Engineer: A phenylalanine flanked by acidic residues stands out in a loop at this site on Immunity protein 10 from Paenibacillus. The binder is a nanobody.

The target sequence is: MKTLLHANFLYAQIDEEIDVLMIGFADDEFDTQEYILLQKTLNPNEEDMEAGFDKVHITYNGESQSLYGGIKKFVVTRNRIEIILNEEASEILNSQAVIEINYDQDKTDINEFQNYFIQLFSNEKDVYYFDF

The starting nanobody is: EVQLVESGGGLVQPGGSLTLSCAASGSSISTYTMAWYRQAPGKKRELVAGIFQNGPAFRMDSVKGRFTISRDNAKNSVYLQMNSLRAEDTAVYYCAALRGMFTPPDYWGQGTLVTVSS

Backbone model:
């Protein structure tokens, strides 16, 4: 069983004032009903690292469904992403253990997001995969 | 047209809490994504948290889960609950109305000052 999100809107940016990388997937840009937001502090200080705030933060459909860490694998293909979660994360997000984000490869060139994905998982080995 | 007026700012000690309010007038905010931004001295204005028309909310990692945004469309109002305040949260806080999640805001409030100091 998978949790499905059809993403008609994808975006990424780095807020250079606070060194936060942000990547989002939404069903609609202007009338969002479902979304996933991934965030990471790019230059965490020692306090952030001690608190676990150096890990990827994931939000699914509401701030009460969010946590730092919990992503076991993040697999990117031309038309979808699969996020594989540990048990704690799937419970907190109120999702299945696998989240599949579908996007239209004719509207979205996911290769344009590669550098953002690499930065997102730069300190986590064996999590991020491309399968083009 | 939408006019936005923030209130609830003030002086608070580190570790304290504060609730900001944003009252809208002129038109309903029910069709807008609403957001709070802040601007610390010498820095650019940054997004803090947002809430979509139908209730899903998000917050930026810079606040580390300490802030919660909410909206009451019947009262045409938006709120920011700020907990565990730190000196780095000192800023002018602005309410904003946006058409989409990361579009430039169409409307801004005048701002309310929050000072976190011993």
């Amino acid at each position: 069983m998978k949790t499905l999100l059809h993403a008609n809107f994808l975006y990424a940016q780095i807020d250079e004032e606070i060194d936060v990388l942000m990547i989002g997937f939404a069903d609609d840009e202007f009338d969002t009903q479902e979304y996933i937001l991934l965030q990471k502090t790019l230059n965490p200080n020692e306090e952030d690292m001690e608190a676990g705030f150096d890990k990827v933060h994931i939000t699914y459909n509401g701030e009460s469904q969010s946590l730092y860490g919990g992503i076991k694998k993040f697999v990117v293909t031309r038309n979808r992403i699969e996020i594989i979660l540990n048990e704690e994360a799937s419970e907190i997000l109120n999702s299945q253990a696998v989240i599949e984000i579908n996007y239209d490869q004719d509207k979205t060139d996911i290769n344009e997001f590669q550098n953002y994905f690499i930065q997102l998982f730069s300190n986590e080995k064996d999590v991020y995969y491309f399968d083009f | 047209e939408v006019q936005l007026v923030e209130s609830g700012g003030g002086l608070v000690q580190p570790g304290g809490s504060l609730t900001l309010s944003c009252a809208a007038s002129g038109s309903s905010i029910s069709t807008y994504t609403m957001a709070w931004y802040r601007q610390a001295p010498g820095k650019k204005r940054e997004l803090v948290a947002g809430i979509f028309q139908n209730g899903p909310a998000f917050r930026m990692d810079s606040v580390k889960g300490r802030f919660t945004i909410s909206r009451d469309n019947a009262k045409n109002s938006v709120y920011l609950q700020m907990n565990s305040l730190r000196a780095e949260d000192t800023a002018v806080y602005y309410c904003a109305a946006l058409r989409g999640m990361f579009t430039p805001p169409d409307y801004w409030g005048q701002g309310t000052l929050v000072t976190v100091s011993s």

Analyst: Every structure and binding effect here is computed rather than measured. Numbering runs sequentially along each chain, without an antibody scheme. Each design is compared with the parent sequence, meaning the best one so far.

Engineer: Would the Q53K variant bind the target more weakly than the parent sequence, or more strongly?

Analyst: More strongly, the prediction says. In CDR2, Q53 hydrogen-bonds to the backbone of target F30. Lysine instead forms a salt bridge with target D31, and its charge plausibly suits this acidic loop. Binder N54 also moves its hydrogen bond from target Q33 to D31. Q53K is carried forward.

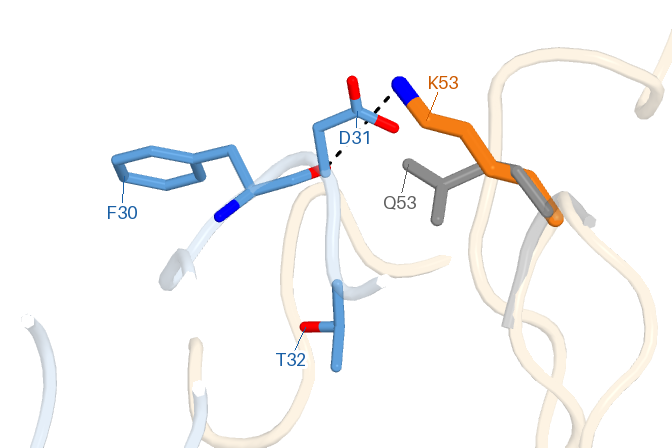
Q53K near target F30, D31 and T32, with the old side chain gray, the new one orange and target residues blue. In every panel, a dashed line is a polar contact in that particular model; a bond that most other predictions lack is treated as absent in the text.

Engineer: With R99F, does the binder become less sticky toward the target?

Analyst: Yes, it is predicted to be less sticky. R99 in CDR3 rests against target F30, while the phenylalanine variant cannot be placed reliably. Losing a positive charge near the acidic loop may be the cost. R99 stays.

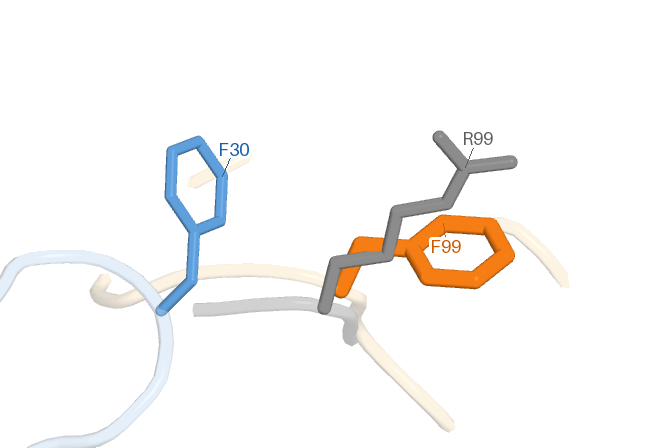
R99F beside target F30.

Engineer: Does A57H tend to improve or spoil binding?

Analyst: It seems to do neither in the model. The backbone of CDR2 residue A57 hydrogen-bonds to target Y35 and to the backbone of target E63. Histidine keeps the first bond and loses the second, though it still touches E63. The parent sequence keeps alanine.

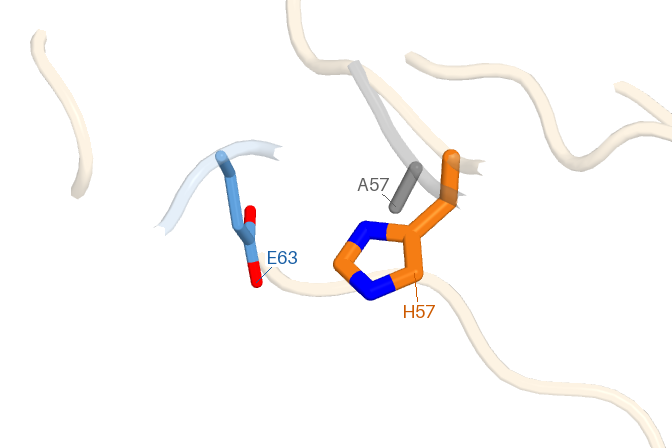
A57H beside target E63.

Engineer: What does A57H+M101K do to affinity?

Analyst: It lowers predicted affinity sharply, and the pair is dropped. In the parent sequence, A57 and CDR3 residue M101 make backbone-to-backbone hydrogen bonds with target E63 and E29, respectively. The new contacts are uncertain. Since A57H alone is about neutral, M101K is the likely cause, at least in this combination.

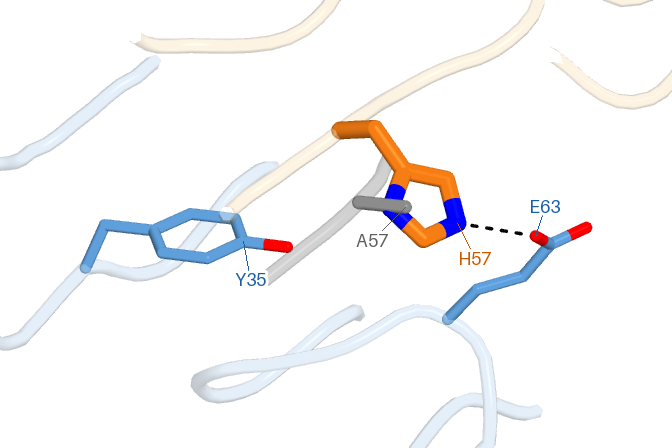
A57H with target Y35 and E63.

Engineer: Would T103Y make binding weaker or stronger?

Analyst: Weaker, by the prediction. T103 in CDR3 lies against target F30. Tyrosine has no dependable placement, so it is only an inference that its ring is too bulky here. Threonine remains.

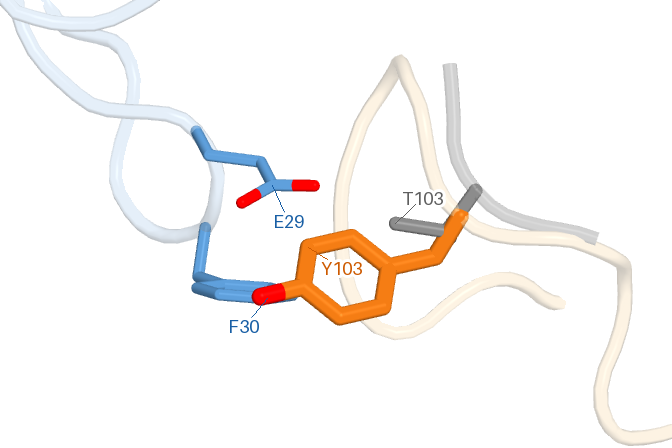
T103Y laid onto the parent sequence's pose, with target E29 and F30.

Engineer: Does R99W make the binder less sticky?

Analyst: Yes, modelled binding weakens, and R99 is retained. It is unclear whether tryptophan preserves arginine's contact with target F30. Both aromatic replacements fare worse, suggesting that a flexible, charged side chain suits this spot better than a ring.

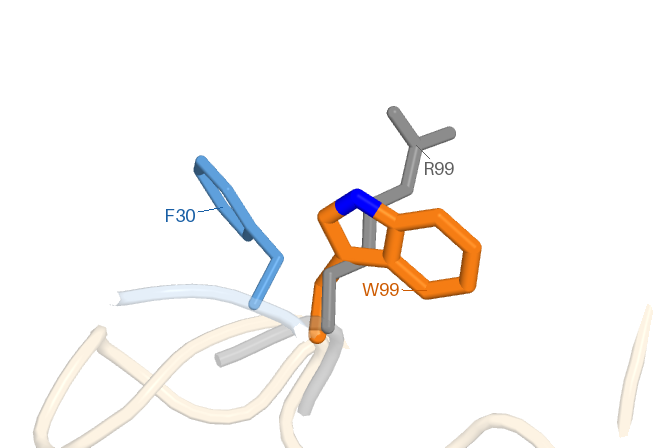
R99W next to target F30.

Engineer: Is T103G likely to improve binding or spoil it?

Analyst: It is expected to spoil it badly, so it is set aside. The variant's geometry is unresolved, but glycine removes the side chain that meets target F30 and may also loosen CDR3.

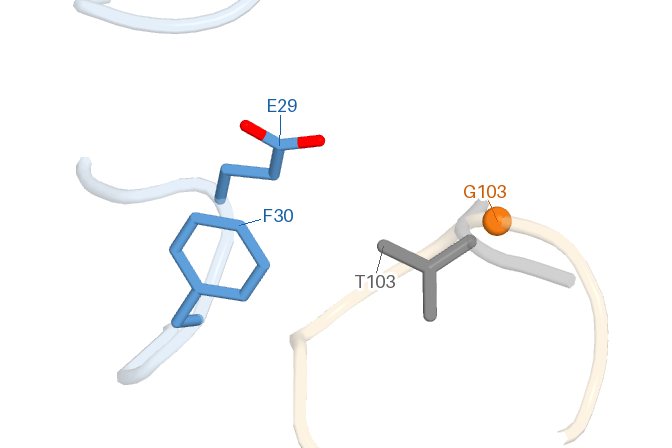
T103G overlaid on the parent sequence's pose, beside target E29 and F30.

Engineer: How does R59W affect affinity?

Analyst: It lowers computed affinity. R59 in CDR2 lies along target E63 and forms a salt bridge with it, while its backbone hydrogen-bonds to target Q39. Tryptophan's position is uncertain, but it cannot supply that charge pair, which probably explains the loss. Arginine stays.

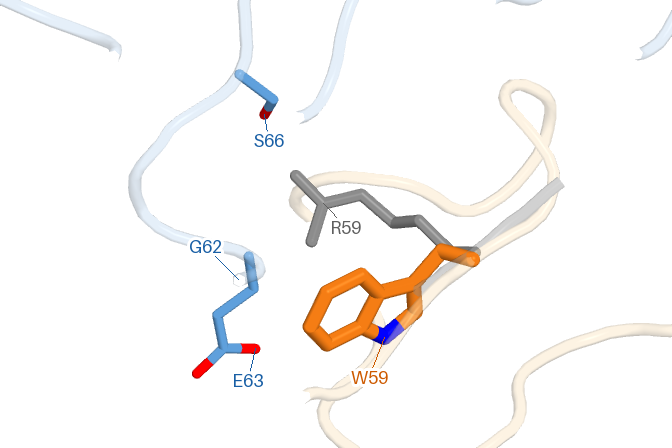
R59W with target G62, E63 and S66.

Engineer: Would R59Q+F102M bind more weakly or more strongly?

Analyst: Much more weakly in the prediction, and neither replacement is kept. Glutamine lacks the charge that pairs with target E63, and methionine replaces the CDR3 ring that touches target Y11. There is no trustworthy structure, and the loss cannot be divided between the two.

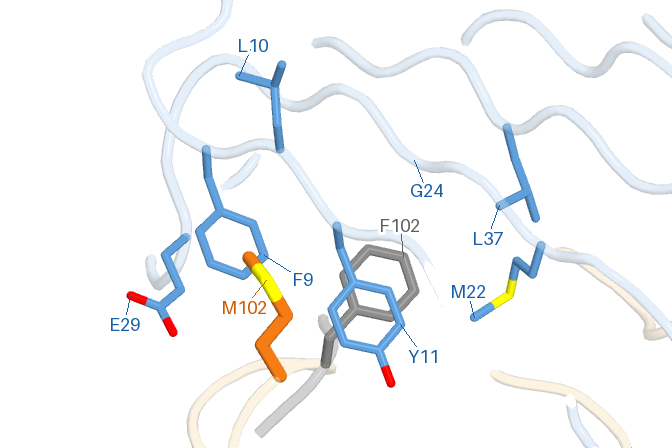
F102M laid onto the parent sequence's pose, among target F9, Y11, M22 and L37.

Engineer: With G100Y, is the binder less sticky?

Analyst: Yes, far less by the model, so glycine stays. G100 in CDR3 only grazes target E29 and F30. Tyrosine's contacts cannot be assigned, but there may be little room for it, or the loop may need a backbone shape that favors glycine.

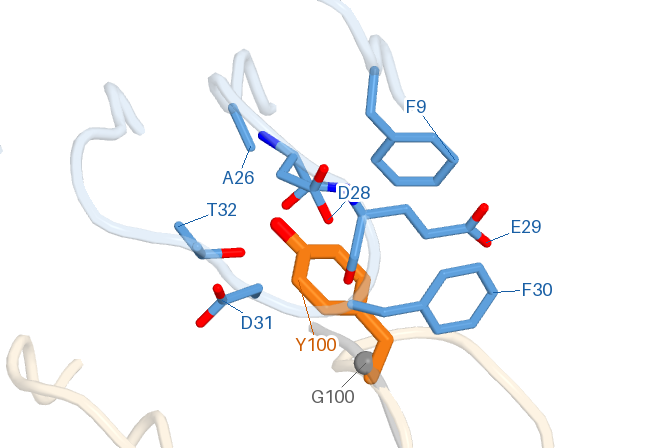
G100Y superimposed on the parent sequence's pose, near target E29, F30 and D31.

Engineer: Does F102S tend to help binding or harm it?

Analyst: It is predicted to harm it greatly and is not adopted. No reliable arrangement emerges, but small, polar serine is probably a poor substitute for a hydrophobic side chain against target Y11.

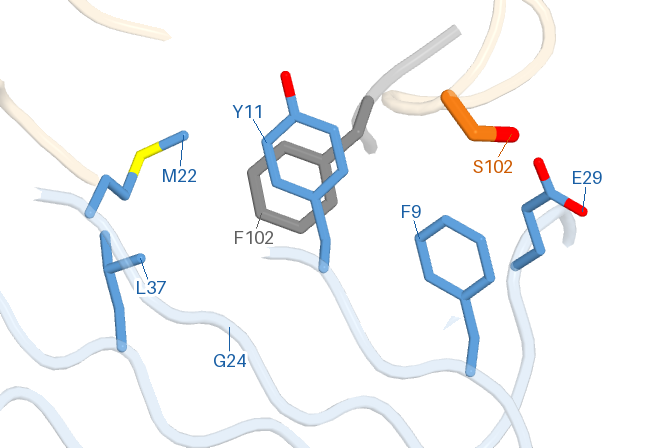
F102S laid onto the parent sequence's pose, with target F9, Y11, M22 and L37.

Engineer: What happens to affinity with F52Y+G100E?

Analyst: Predicted affinity falls steeply, and the parent sequence stands. F52 in CDR2 sits against target T32 and Y35, and tyrosine adds a hydroxyl there. Glutamate adds bulk and negative charge where G100 skims target E29. Either could hurt, and the structure is too uncertain to say which does.

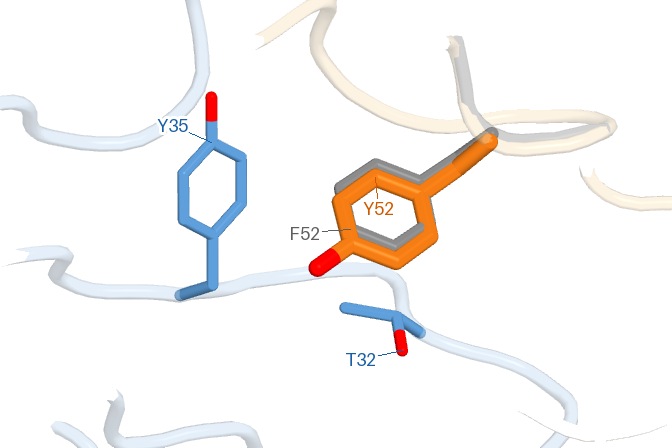
F52Y overlaid on the parent sequence's pose, beside target T32 and Y35.

Engineer: Would F52N+R59L be a weaker binder or a stronger one?

Analyst: Far weaker, as modelled, so both are dropped. Asparagine puts a polar group where F52 meets target T32 and Y35, and leucine cannot form the salt bridge to target E63. The new contacts are unknown, and neither replacement can be singled out.

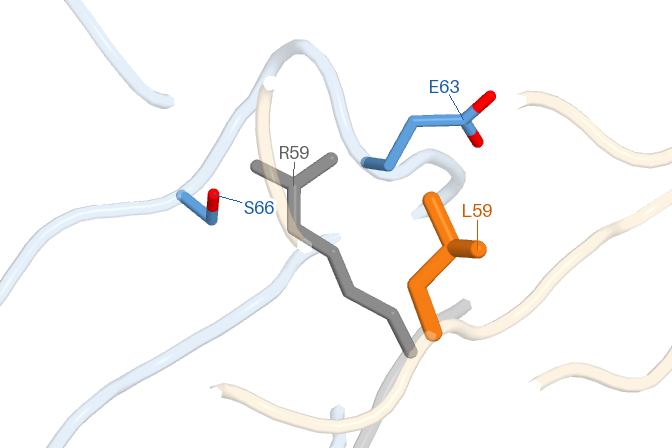
R59L with target E63 and S66.

Engineer: Does the binder lose stickiness with G100L?

Analyst: Yes, a great deal in the prediction, and G100 remains. Leucine finds no convincing position beside target E29 and F30. Aromatic and aliphatic replacements each do badly alone, which fits a need for glycine's size or backbone freedom.

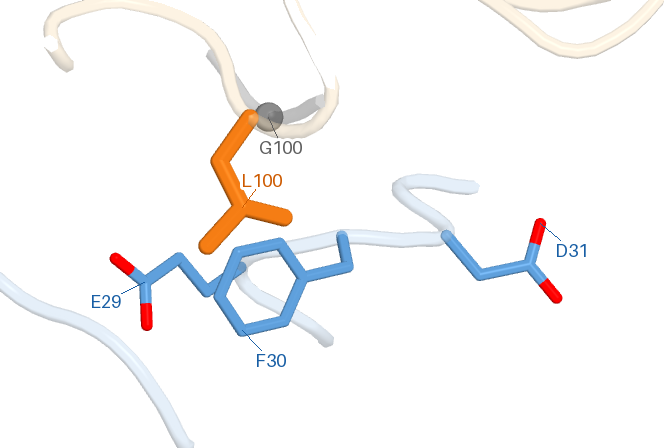
G100L near target E29, F30 and D31.

Engineer: Does P56S+F102L tend to improve or spoil binding?

Analyst: It improves predicted binding greatly. P56 in CDR2 only brushes target Y35 and N61, whereas serine hydrogen-bonds to the N61 backbone. Leucine keeps F102's contact with target Y11, and binder N54 switches from target D31 back to Q33. The added hydrogen bond and a different hydrophobic fit may both contribute, but their shares cannot be separated. Both replacements join the parent sequence.

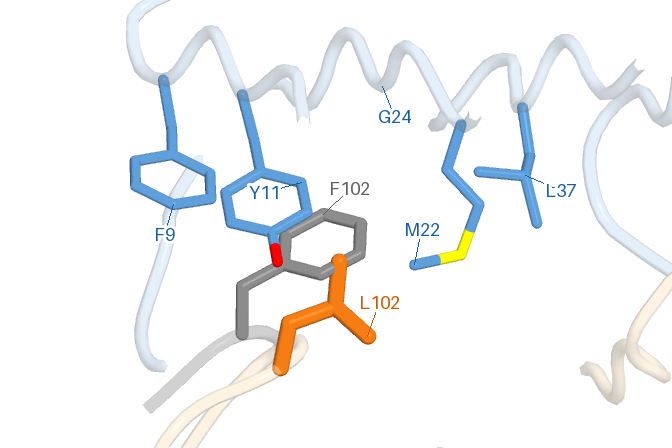
F102L among target F9, Y11, M22 and L37.

Engineer: What does F52L do to affinity?

Analyst: It raises computed affinity substantially and is carried forward. Leucine touches target T32 and Y35, as phenylalanine does. Nearby, binder S56 gains a hydrogen bond to Y35, while binder N54 loses its bond to target Q33. A smaller hydrophobic side chain may let CDR2 settle better, though these contacts do not fully explain so large a gain.

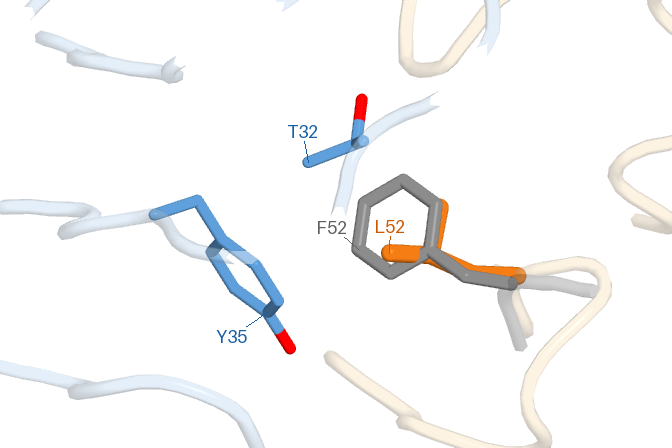
F52L beside target T32 and Y35.

Engineer: Would T103V bind more weakly than the parent sequence, or more strongly?

Analyst: Much more weakly, according to the model, so threonine stays. T103 now touches both E29 and F30 on the target. Valine keeps only E29, and binder K53 loses a hydrogen bond it makes to the F30 backbone in this parent sequence. Valine is close to threonine in size, so the hydroxyl may help position CDR3 against the target loop.

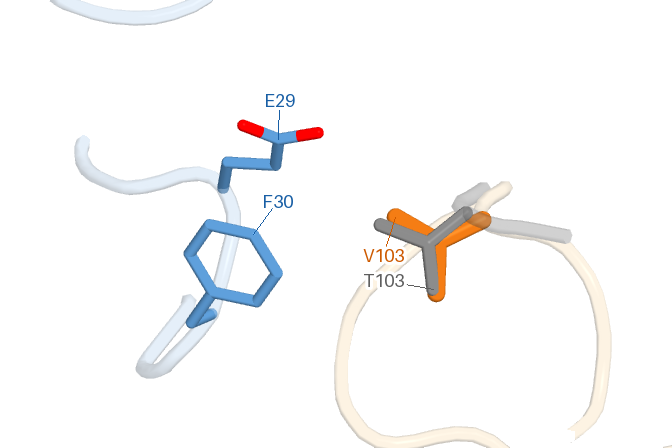
T103V with target E29 and F30.

Engineer: Which design comes out best overall?

Analyst: The one carrying F52L+Q53K+P56S+F102L, which has a confidently modelled interface and is predicted to bind far better than the start.

Its sequence is: EVQLVESGGGLVQPGGSLTLSCAASGSSISTYTMAWYRQAPGKKRELVAGILKNGSAFRMDSVKGRFTISRDNAKNSVYLQMNSLRAEDTAVYYCAALRGMLTPPDYWGQGTLVTVSS

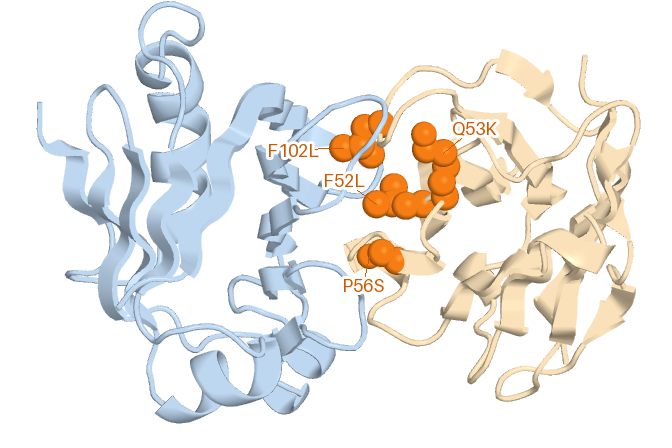
The whole final complex, with the target pale blue, the binder pale orange and side chains that differ from the start as orange spheres.

Engineer: What does this target want from a binder?

Analyst: In CDR2, the predictions favor positive side chains at 53 and 59, paired with target D31 and E63, and leucine at 52 against target T32 and Y35. They also favor serine at 56, which hydrogen-bonds to target Y35 and the N61 and G62 backbones, together with hydrophobic leucine at CDR3 position 102 against target Y11 and M22. Around target E29 and F30, they favor keeping binder R99, G100, M101 and T103.

The framework shares the modelled interface, although no replacement tests it. Binder D61 hydrogen-bonds to target Q39, T41 and Y68, while binder M60 rests on target M22 and binder K64 on target F53.

The predictions argue against aromatic rings at 59 or 99, bulk at 100 and serine at 102, and probably against lysine at 101, so positive charge is not welcome everywhere near the acidic loop. At 103, they prefer threonine to larger tyrosine, smaller glycine and even similarly shaped valine.